# Design review: a minibinder against a UbiC transcription regulator-associated protein

The target was the UbiC transcription regulator-associated domain-containing protein of Levilactobacillus acidifarinae, or possibly one domain of it.

Target sequence: MALDAKREQLNHESYMIASAIKTAAAVGKSEATVRVHNEISEESIKNLSRYGILIANTVMDANSFKYTFTIVDASDK

Starting binder: PFFIYEAIKKLDDEDAEIAINLLIEEFEIDDYYELYKKQGKKAKNASDKLEILVNYIGIDKVEDKLKEILEILKKRRERRN

This is the structural model for those sequences.
Amino acid sequence: MALDAKREQLNHESYMIASAIKTAAAVGKSEATVRVHNEISEESIKNLSRYGILIANTVMDANSFKYTFTIVDASDK
Amino acid sequence: PFFIYEAIKKLDDEDAEIAINLLIEEFEIDDYYELYKKQGKKAKNASDKLEILVNYIGIDKVEDKLKEILEILKKRRERRN
């Protein structure tokens, strides 16, 4: 029960990160800012870096992480 | 004349999601997950989620920014075609 709720939150936050990055690319921005409650996983960071997306800044509050991602070179490859 | 809610209903899922993300960033919405759980999760599509977000922020606050976003989306679609 509690694990399912945490998993749902993590899935939602992963989706929000991907969606924000896609939005920035779609409108021609070089950065995307996302606030989440859980720290982004190392696996997700590695995946994003393969697509040229890096964390430029992290602001930590008591309750959340505010990430700024840079989109260095979005490629279909 | 431009009716905000009618324009929202015409957006496809991709455009509505772009608008949601731009509003979250502009208004620094930090409780969107709670709004999603209470209302947005039940929405049938992204345009319904956008309407929920607009009502949450307040239509008077978002109107100018949303009009700007809709113009961006319109121009983006025209260039792609």
């Amino acid at each position: 029960m509690a694990l399912d709720a945490k998993r749902e939150q993590l899935n939602h936050e992963s989706y929000m990160i991907a969606s924000a990055i896609k939005t920035a690319a779609a409108v021609g921005k070089s950065e995307a800012t996302v606030r989440v409650h859980n720290e982004i996983s190392e696996e997700s960071i590695k995946n994003l870096s393969r697509y040229g997306i890096l964390i430029a800044n992290t602001v930590m509050d008591a309750n959340s992480f505010k990430y700024t991602f840079t989109i260095v070179d979005a490629s279909d490859k | 004349p431009f009716f905000i809610y009618e324009a929202i209903k015409k957006l496809d899922d991709e455009d509505a999601e772009i608008a949601i993300n731009l509003l979250i960033e502009e208004f620094e919405i930090d409780d969107y997950y709670e709004l999603y759980k209470k209302q947005g999760k039940k929405a049938k599509n992204a345009s319904d989620k956008l309407e929920i977000l607009v009502n949450y922020i307040g239509i008077d606050k978002v109107e100018d920014k949303l009009k700007e976003i809709l113009e961006i989306l319109k121009k983006r679609r025209e260039r792609r075609n």

All structures and outcomes here were computed from models of the binding interface, not measured.

## The second helix and the loop after it

Step 1 introduced p.Glu17Gln/p.Glu28Asp/p.Asp31Ser into the binder, and predicted affinity rose. Asp28 formed a salt bridge with target Arg35, while Ser31 hydrogen-bonded to target His12 and lay against target Met16; neither position had held a steady contact before. Position 17 gave up its hydrogen bond to target Tyr15. The newly engaged loop probably explained the gain, though no swap was isolated. This design became the template, the base for further swaps.

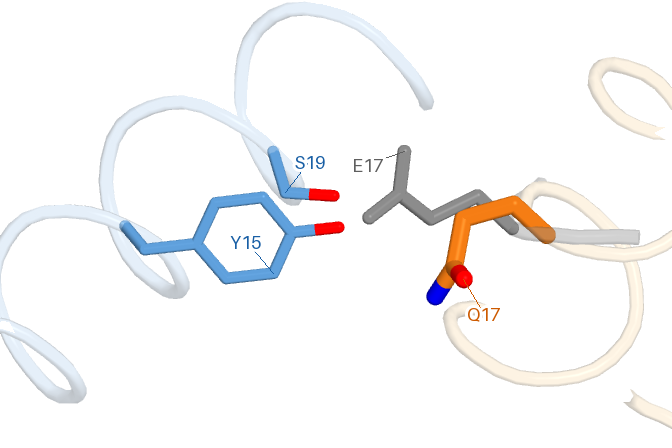
The p.Glu17Gln swap near target Tyr15 and Ser19, with the old side chain gray, the new one orange and target residues blue. Dashes in these pictures mark polar contacts in a single prediction; the description keeps to bonds found in a majority of the models.

In step 2, p.Ile24Leu/p.Ile52Val left the modelled association about level with the template, which was retained. Leu24 only grazed target Met16, as isoleucine had, and position 52 made no lasting contact in either form. Both swaps preserved hydrophobic character at positions with little part in the interface.

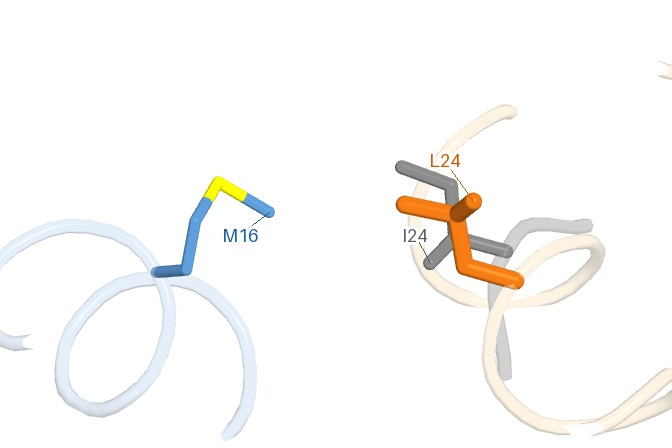
The p.Ile24Leu swap beside target Met16.

## The third helix and outlying positions

With p.Tyr32Phe/p.Ile72Glu in step 3, the binder was predicted to be a far looser partner. Tyr32 had rested against target Gln9 and His12, and Ile72 against target Val27. The variant could not be placed reliably, so its contacts were unknown. A carboxylate beside valine was a plausible cost, but so was the missing tyrosine hydroxyl.

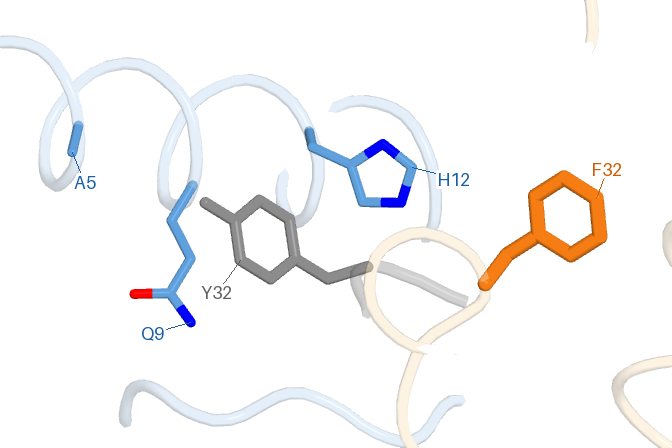
The p.Tyr32Phe swap, overlaid on the template's pose, with target Ala5, Gln9 and His12.

Once step 4 put p.Glu34Val/p.Glu51Ile/p.Arg79Ala in the sequence, computed affinity was essentially unchanged, and the template stood. None of these positions engaged the target steadily before or after, which may be why three charged side chains could be spared.

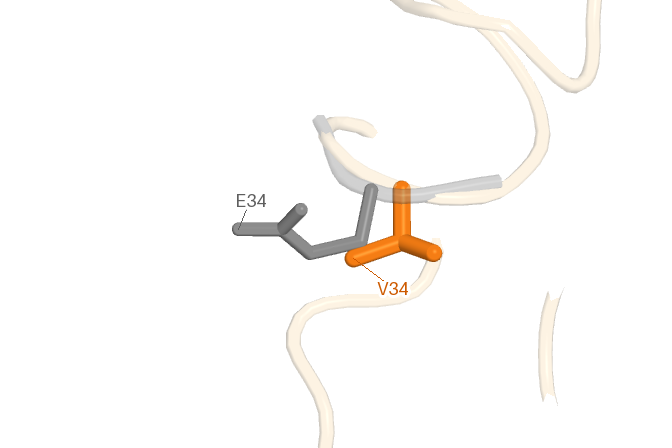
The p.Glu34Val swap, with no target residue near enough to draw.

Step 5 paired p.Ile24Leu/p.Glu34Val, which strengthened the predicted association and became the new template. Leu24 still only brushed target Met16, and Val34 stayed out of contact. Elsewhere, binder Asn21 gained a hydrogen bond to the backbone of target Ser19, and binder Asp30 traded target His37 for target Arg35, coming near the like charge of target Glu13. These mixed changes did not explain the gain, and each swap had already appeared in a neutral combination.

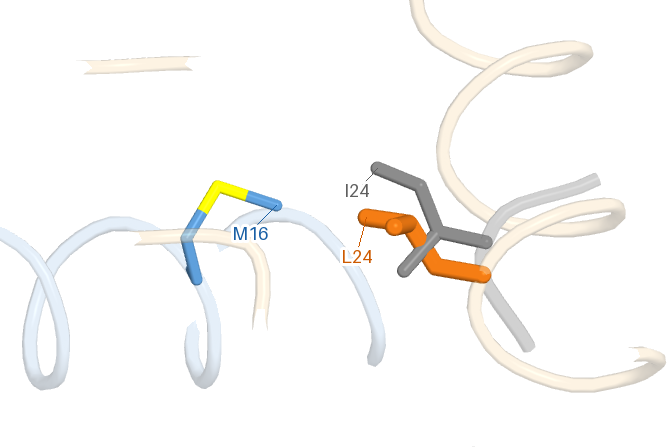
The p.Ile24Leu swap of step 5 with target Met16.

## Contacts along the target's helical face

Step 6, p.Ile18Pro/p.Lys37Ser, gave the target a looser partner in the prediction. Pro18 kept isoleucine's contact with target Thr23, but Ser37 lost the salt bridge that lysine had made to target Glu8. Either that lost charge pair or proline's tendency to disturb a helix could have been responsible.

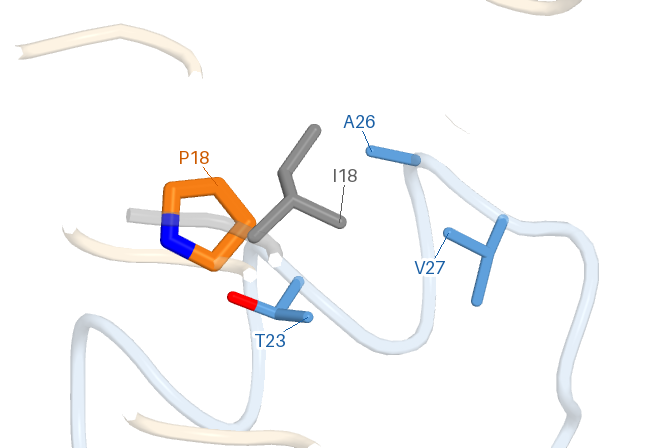
The p.Ile18Pro swap facing target Thr23, Ala26 and Val27.

After p.Ile29Phe/p.Arg76Asn went in at step 7, expected affinity was far lower. Ile29 had skimmed target Arg35, while Arg76 had leaned on target Ala26 and hydrogen-bonded to its backbone. No dependable arrangement emerged for the variant. Asparagine may have been too short to reach, or phenylalanine too bulky for the loop.

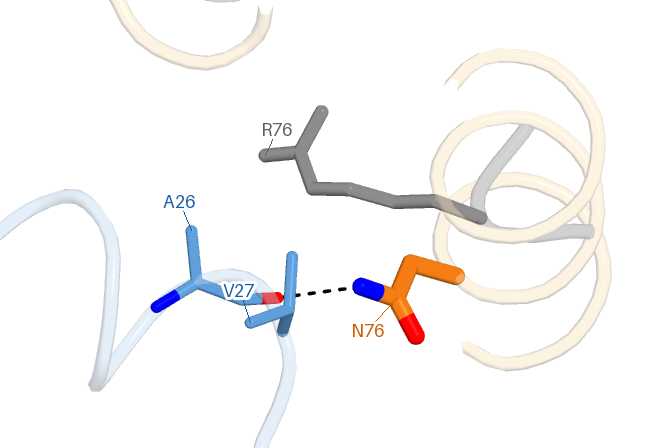
The p.Arg76Asn swap near target Ala26 and Val27.

Relative to the template, p.Ile18Leu/p.Leu22Ala/p.Tyr36Asn in step 8 greatly weakened the modelled association. Ile18 and Leu22 had both pressed on target Thr23, and Tyr36 on target Glu8 and His12. The variant's placement was again uncertain. Shrinking two large side chains probably removed packing from two separate patches at once.

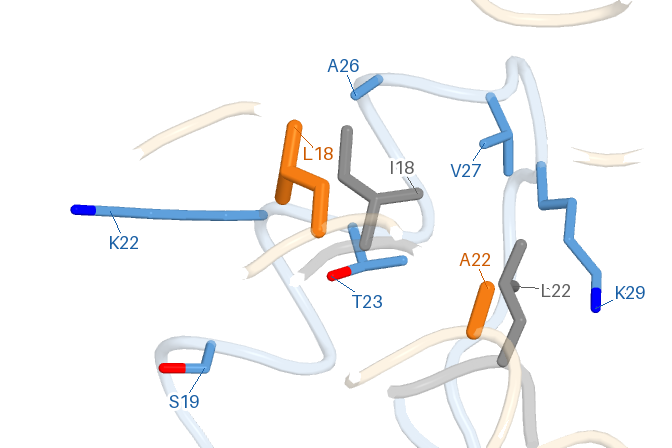
The p.Ile18Leu/p.Leu22Ala swaps with target Ser19, Lys22, Thr23, Ala26, Val27 and Lys29.

Engineering in p.Leu22Ile/p.Tyr33Trp/p.Ile72Phe at step 9 made a much looser predicted partner. Ile22 only glanced off target Thr23 and Val27, and binder Ile18 lost its hold on that threonine too. Trp33 exchanged a faint contact with target Gln9 for one with target His37, while Phe72 stayed on target Val27. The salt bridge to target Glu8 also vanished, suggesting that the reshaped side chains unsettled the wider fit.

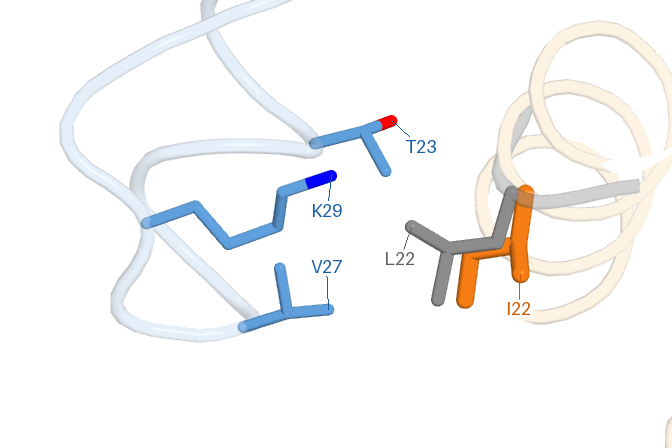
The p.Leu22Ile swap beside target Thr23, Val27 and Lys29.

## The acidic loop and the helices around it

With p.Asp28Gln/p.Tyr32Lys in place for step 10, computed affinity fell sharply. Asp28 had formed salt bridges with target Arg35 and Lys66, whereas neutral Gln28 held neither. Lys32 made only fleeting contact with target Gln9 and His37, replacing tyrosine's packing on target Gln9 and His12. Losing either the charge or the ring could have mattered.

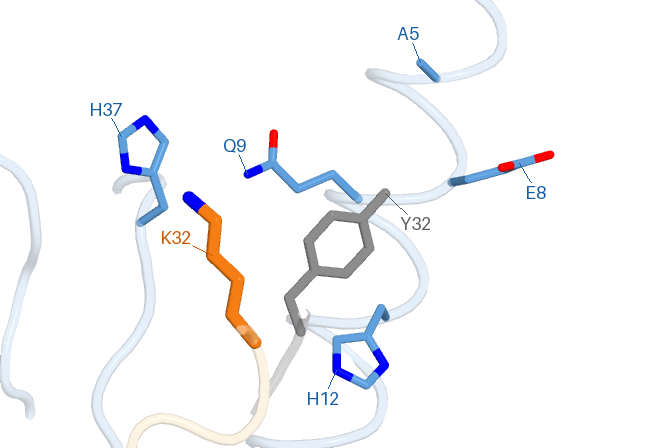
The p.Tyr32Lys swap among target Ala5, Glu8, Gln9, His12 and His37.

In step 11, p.Asp28Glu/p.Tyr32Phe/p.Lys37Ser severely weakened the predicted association. Glu28 kept the salt bridge to target Lys66 but not to target Arg35. Phe32 stayed on target Gln9 but met target His37 instead of His12, and Ser37 let go of target Glu8. Even the conservative swaps changed partners, hinting that side-chain length and the hydroxyl mattered alongside charge.

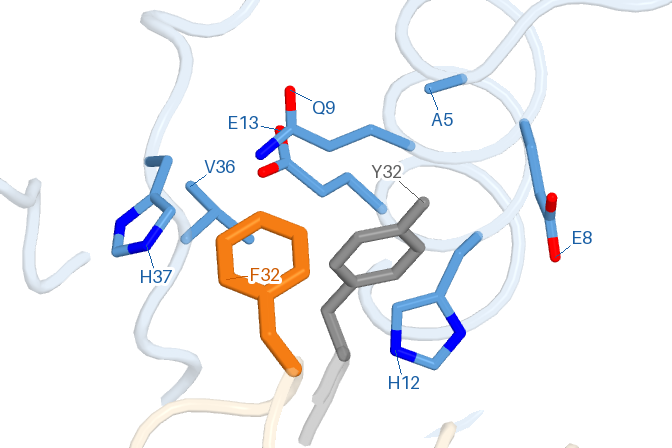
The p.Tyr32Phe swap with surrounding target residues, including Gln9, His12 and His37.

Carrying p.Asn21Ile/p.Arg76Ile in step 12, the binder was modelled as an essentially unchanged partner, so the template stayed. Asn21 had hydrogen-bonded to target Ser19 and Thr23; Ile21 instead nestled against both and target Ala20. Ile76 replaced arginine's contacts with target Ala26 by packing on target Val27. Nonpolar contact apparently made up for the lost hydrogen bonds on this stretch of small side chains.

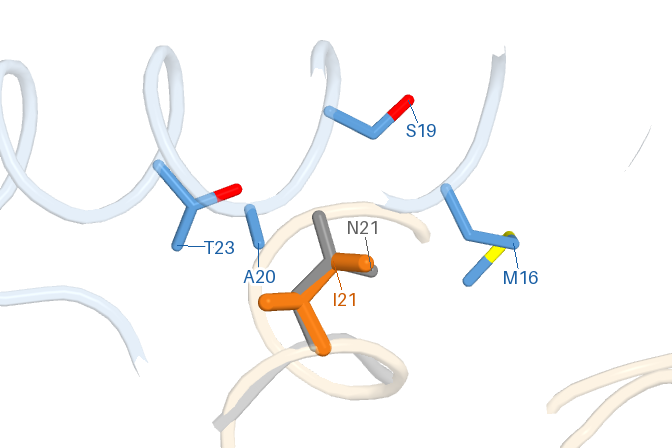
The p.Asn21Ile swap against target Met16, Ser19, Ala20 and Thr23.

Once p.Tyr32Thr/p.Tyr33Thr entered at step 13, predicted affinity was lower. Thr32 kept contact with target Gln9 and added a hydrogen bond to target Glu13, while position 33 lost its marginal contact. Neither Thr32 nor binder Tyr36 now lay against target His12, and the new polar contacts seemingly could not replace that aromatic cover.

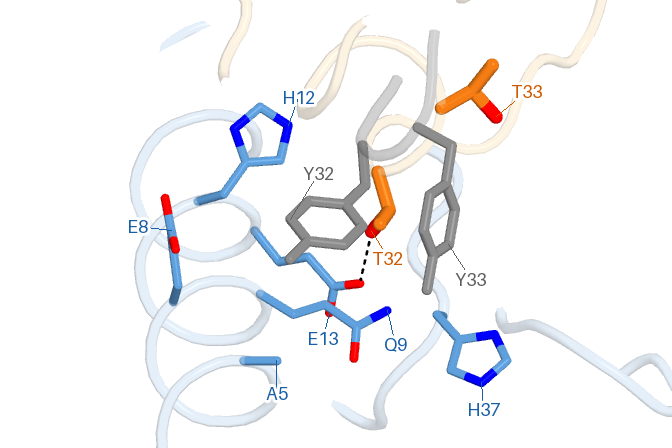
The p.Tyr32Thr/p.Tyr33Thr swaps near target residues including Gln9, His12 and Glu13.

Compared with the template, p.Asp28Glu/p.Ser31Asp/p.Gln39Tyr in step 14 left the computed association far weaker. Glu28 paired with target Arg35 alone, Asp31 lost serine's hydrogen bond to target His12, and position 39 remained uninvolved. As in step 11, glutamate held just one of the two basic residues, suggesting that the shorter aspartate fitted them better.

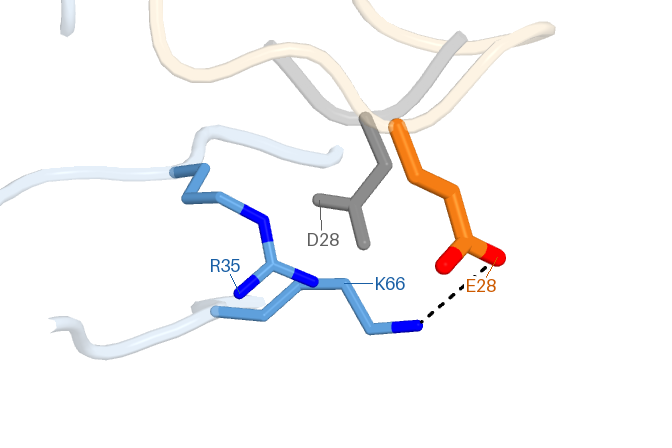
The p.Asp28Glu swap with target Arg35 and Lys66.

## Around target Thr23 and His12

Step 15 built in p.Gln17Glu/p.Leu22Ala, and the target was predicted to find the binder a far looser partner. Position 17 touched the target only lightly in either form, but Ala22 lost leucine's contact with target Thr23. The distant salt bridge to target Glu8 disappeared as well. A need for leucine's reach would fit steps 8 and 9, though position 22 was never changed alone.

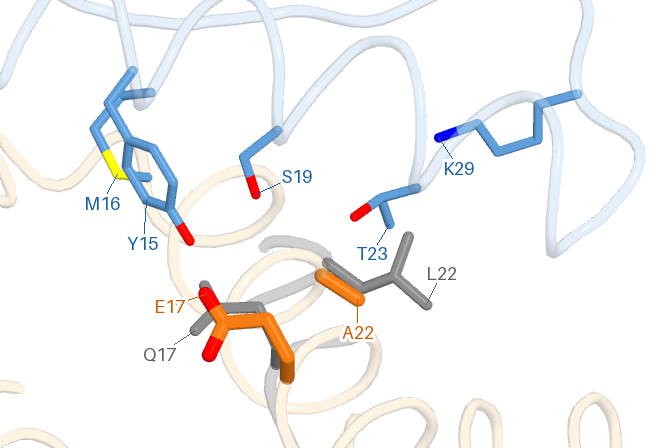
The p.Gln17Glu/p.Leu22Ala swaps with target Tyr15, Met16, Ser19, Thr23 and Lys29.

With p.Ser31Asp/p.Asn55Asp/p.Arg79Ala in the sequence at step 16, expected affinity dropped. This time Asp31 preserved the hydrogen bond to target His12 and packed against it and target Met16. Positions 55 and 79 had no stable contacts either way, though binder Asp28 lost its packing on target Lys66. The contacts offered no clear cause; extra negative charge in an already acidic loop was one possibility.

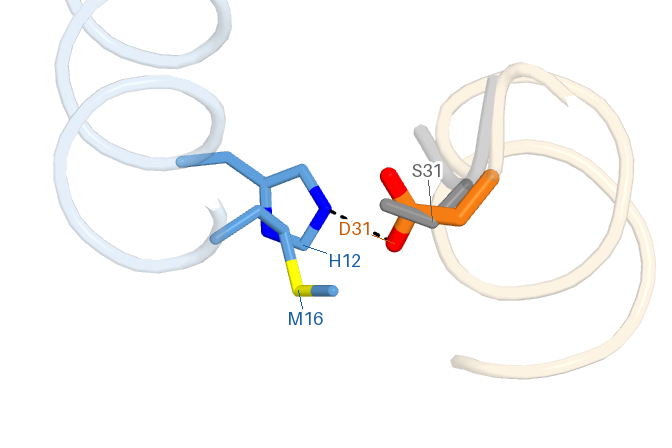
The p.Ser31Asp swap beside target His12 and Met16.

In step 17, p.Ile18Gln/p.Asn21His/p.Lys37His greatly weakened the modelled association. Gln18 still met target Thr23. His21 spread over target Met16, Ser19, Ala20 and Thr23 but hydrogen-bonded only to the serine. Binder His37 lost lysine's salt bridge to target Glu8, and binder Tyr32 and Tyr36 both left target His12. Those losses probably outweighed the broader contact at position 21.

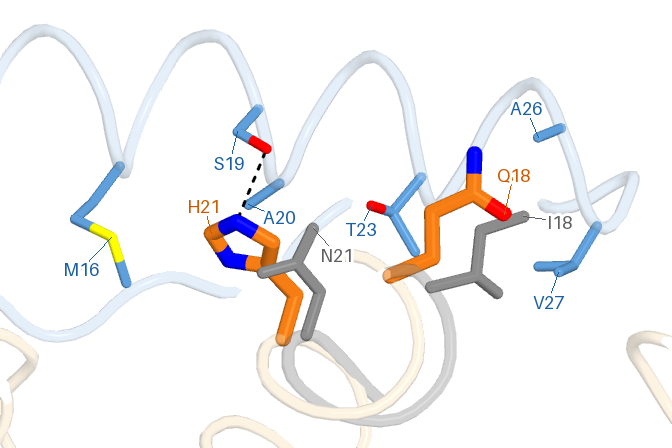
The p.Ile18Gln/p.Asn21His swaps along target Met16, Ser19, Ala20, Thr23, Ala26 and Val27.

## The interface as a whole

The best design was the template from step 5. It carried p.Glu17Gln/p.Ile24Leu/p.Glu28Asp/p.Asp31Ser/p.Glu34Val and was predicted to bind far better than the starting binder, with a confidently modelled interface.

Final binder: PFFIYEAIKKLDDEDAQIAINLLLEEFDIDSYYVLYKKQGKKAKNASDKLEILVNYIGIDKVEDKLKEILEILKKRRERRN

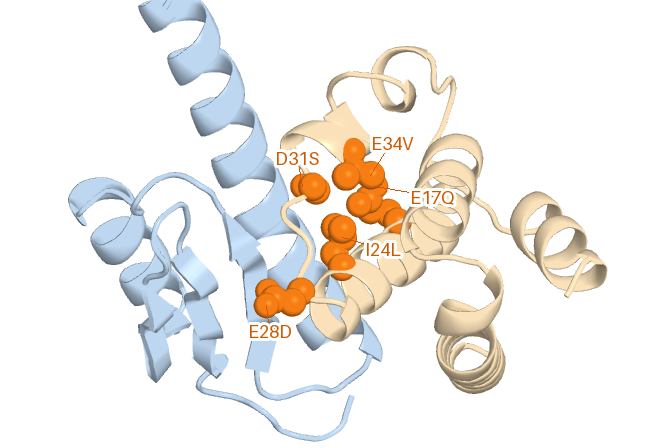
The final complex, with the target pale blue, the binder pale orange and side chains that differ from the start as orange spheres.

Because swaps always came in groups, the preferences at single positions remained inferences. In the binder's loop, the predictions favored a short acid, Asp28, bridging target Arg35 and Lys66, and a small neutral hydrogen-bonding residue, Ser31, at target His12. They also favored the rings of binder Tyr32 and Tyr36 against that histidine, and a positive Lys37 opposite target Glu8.

Farther along the target's helical face, they favored aliphatic side chains: binder Ile18 and Leu22 on target Thr23, and binder Ile72 on target Val27. Binder Asn21 and Arg76 supplied hydrogen bonds but tolerated joint replacement by isoleucine. Binder Glu25, paired with target Lys29, and binder Asp30, against target Arg35 and Val36, were never varied.

The predictions argued against lengthening or neutralizing binder Asp28, putting an acid at position 31, shortening or reshaping Leu22, and replacing Ile18, Tyr32, Tyr36, Lys37 or Ile72. New contacts elsewhere did not rescue designs that gave up the salt bridge to target Glu8 or the aromatic packing on target His12.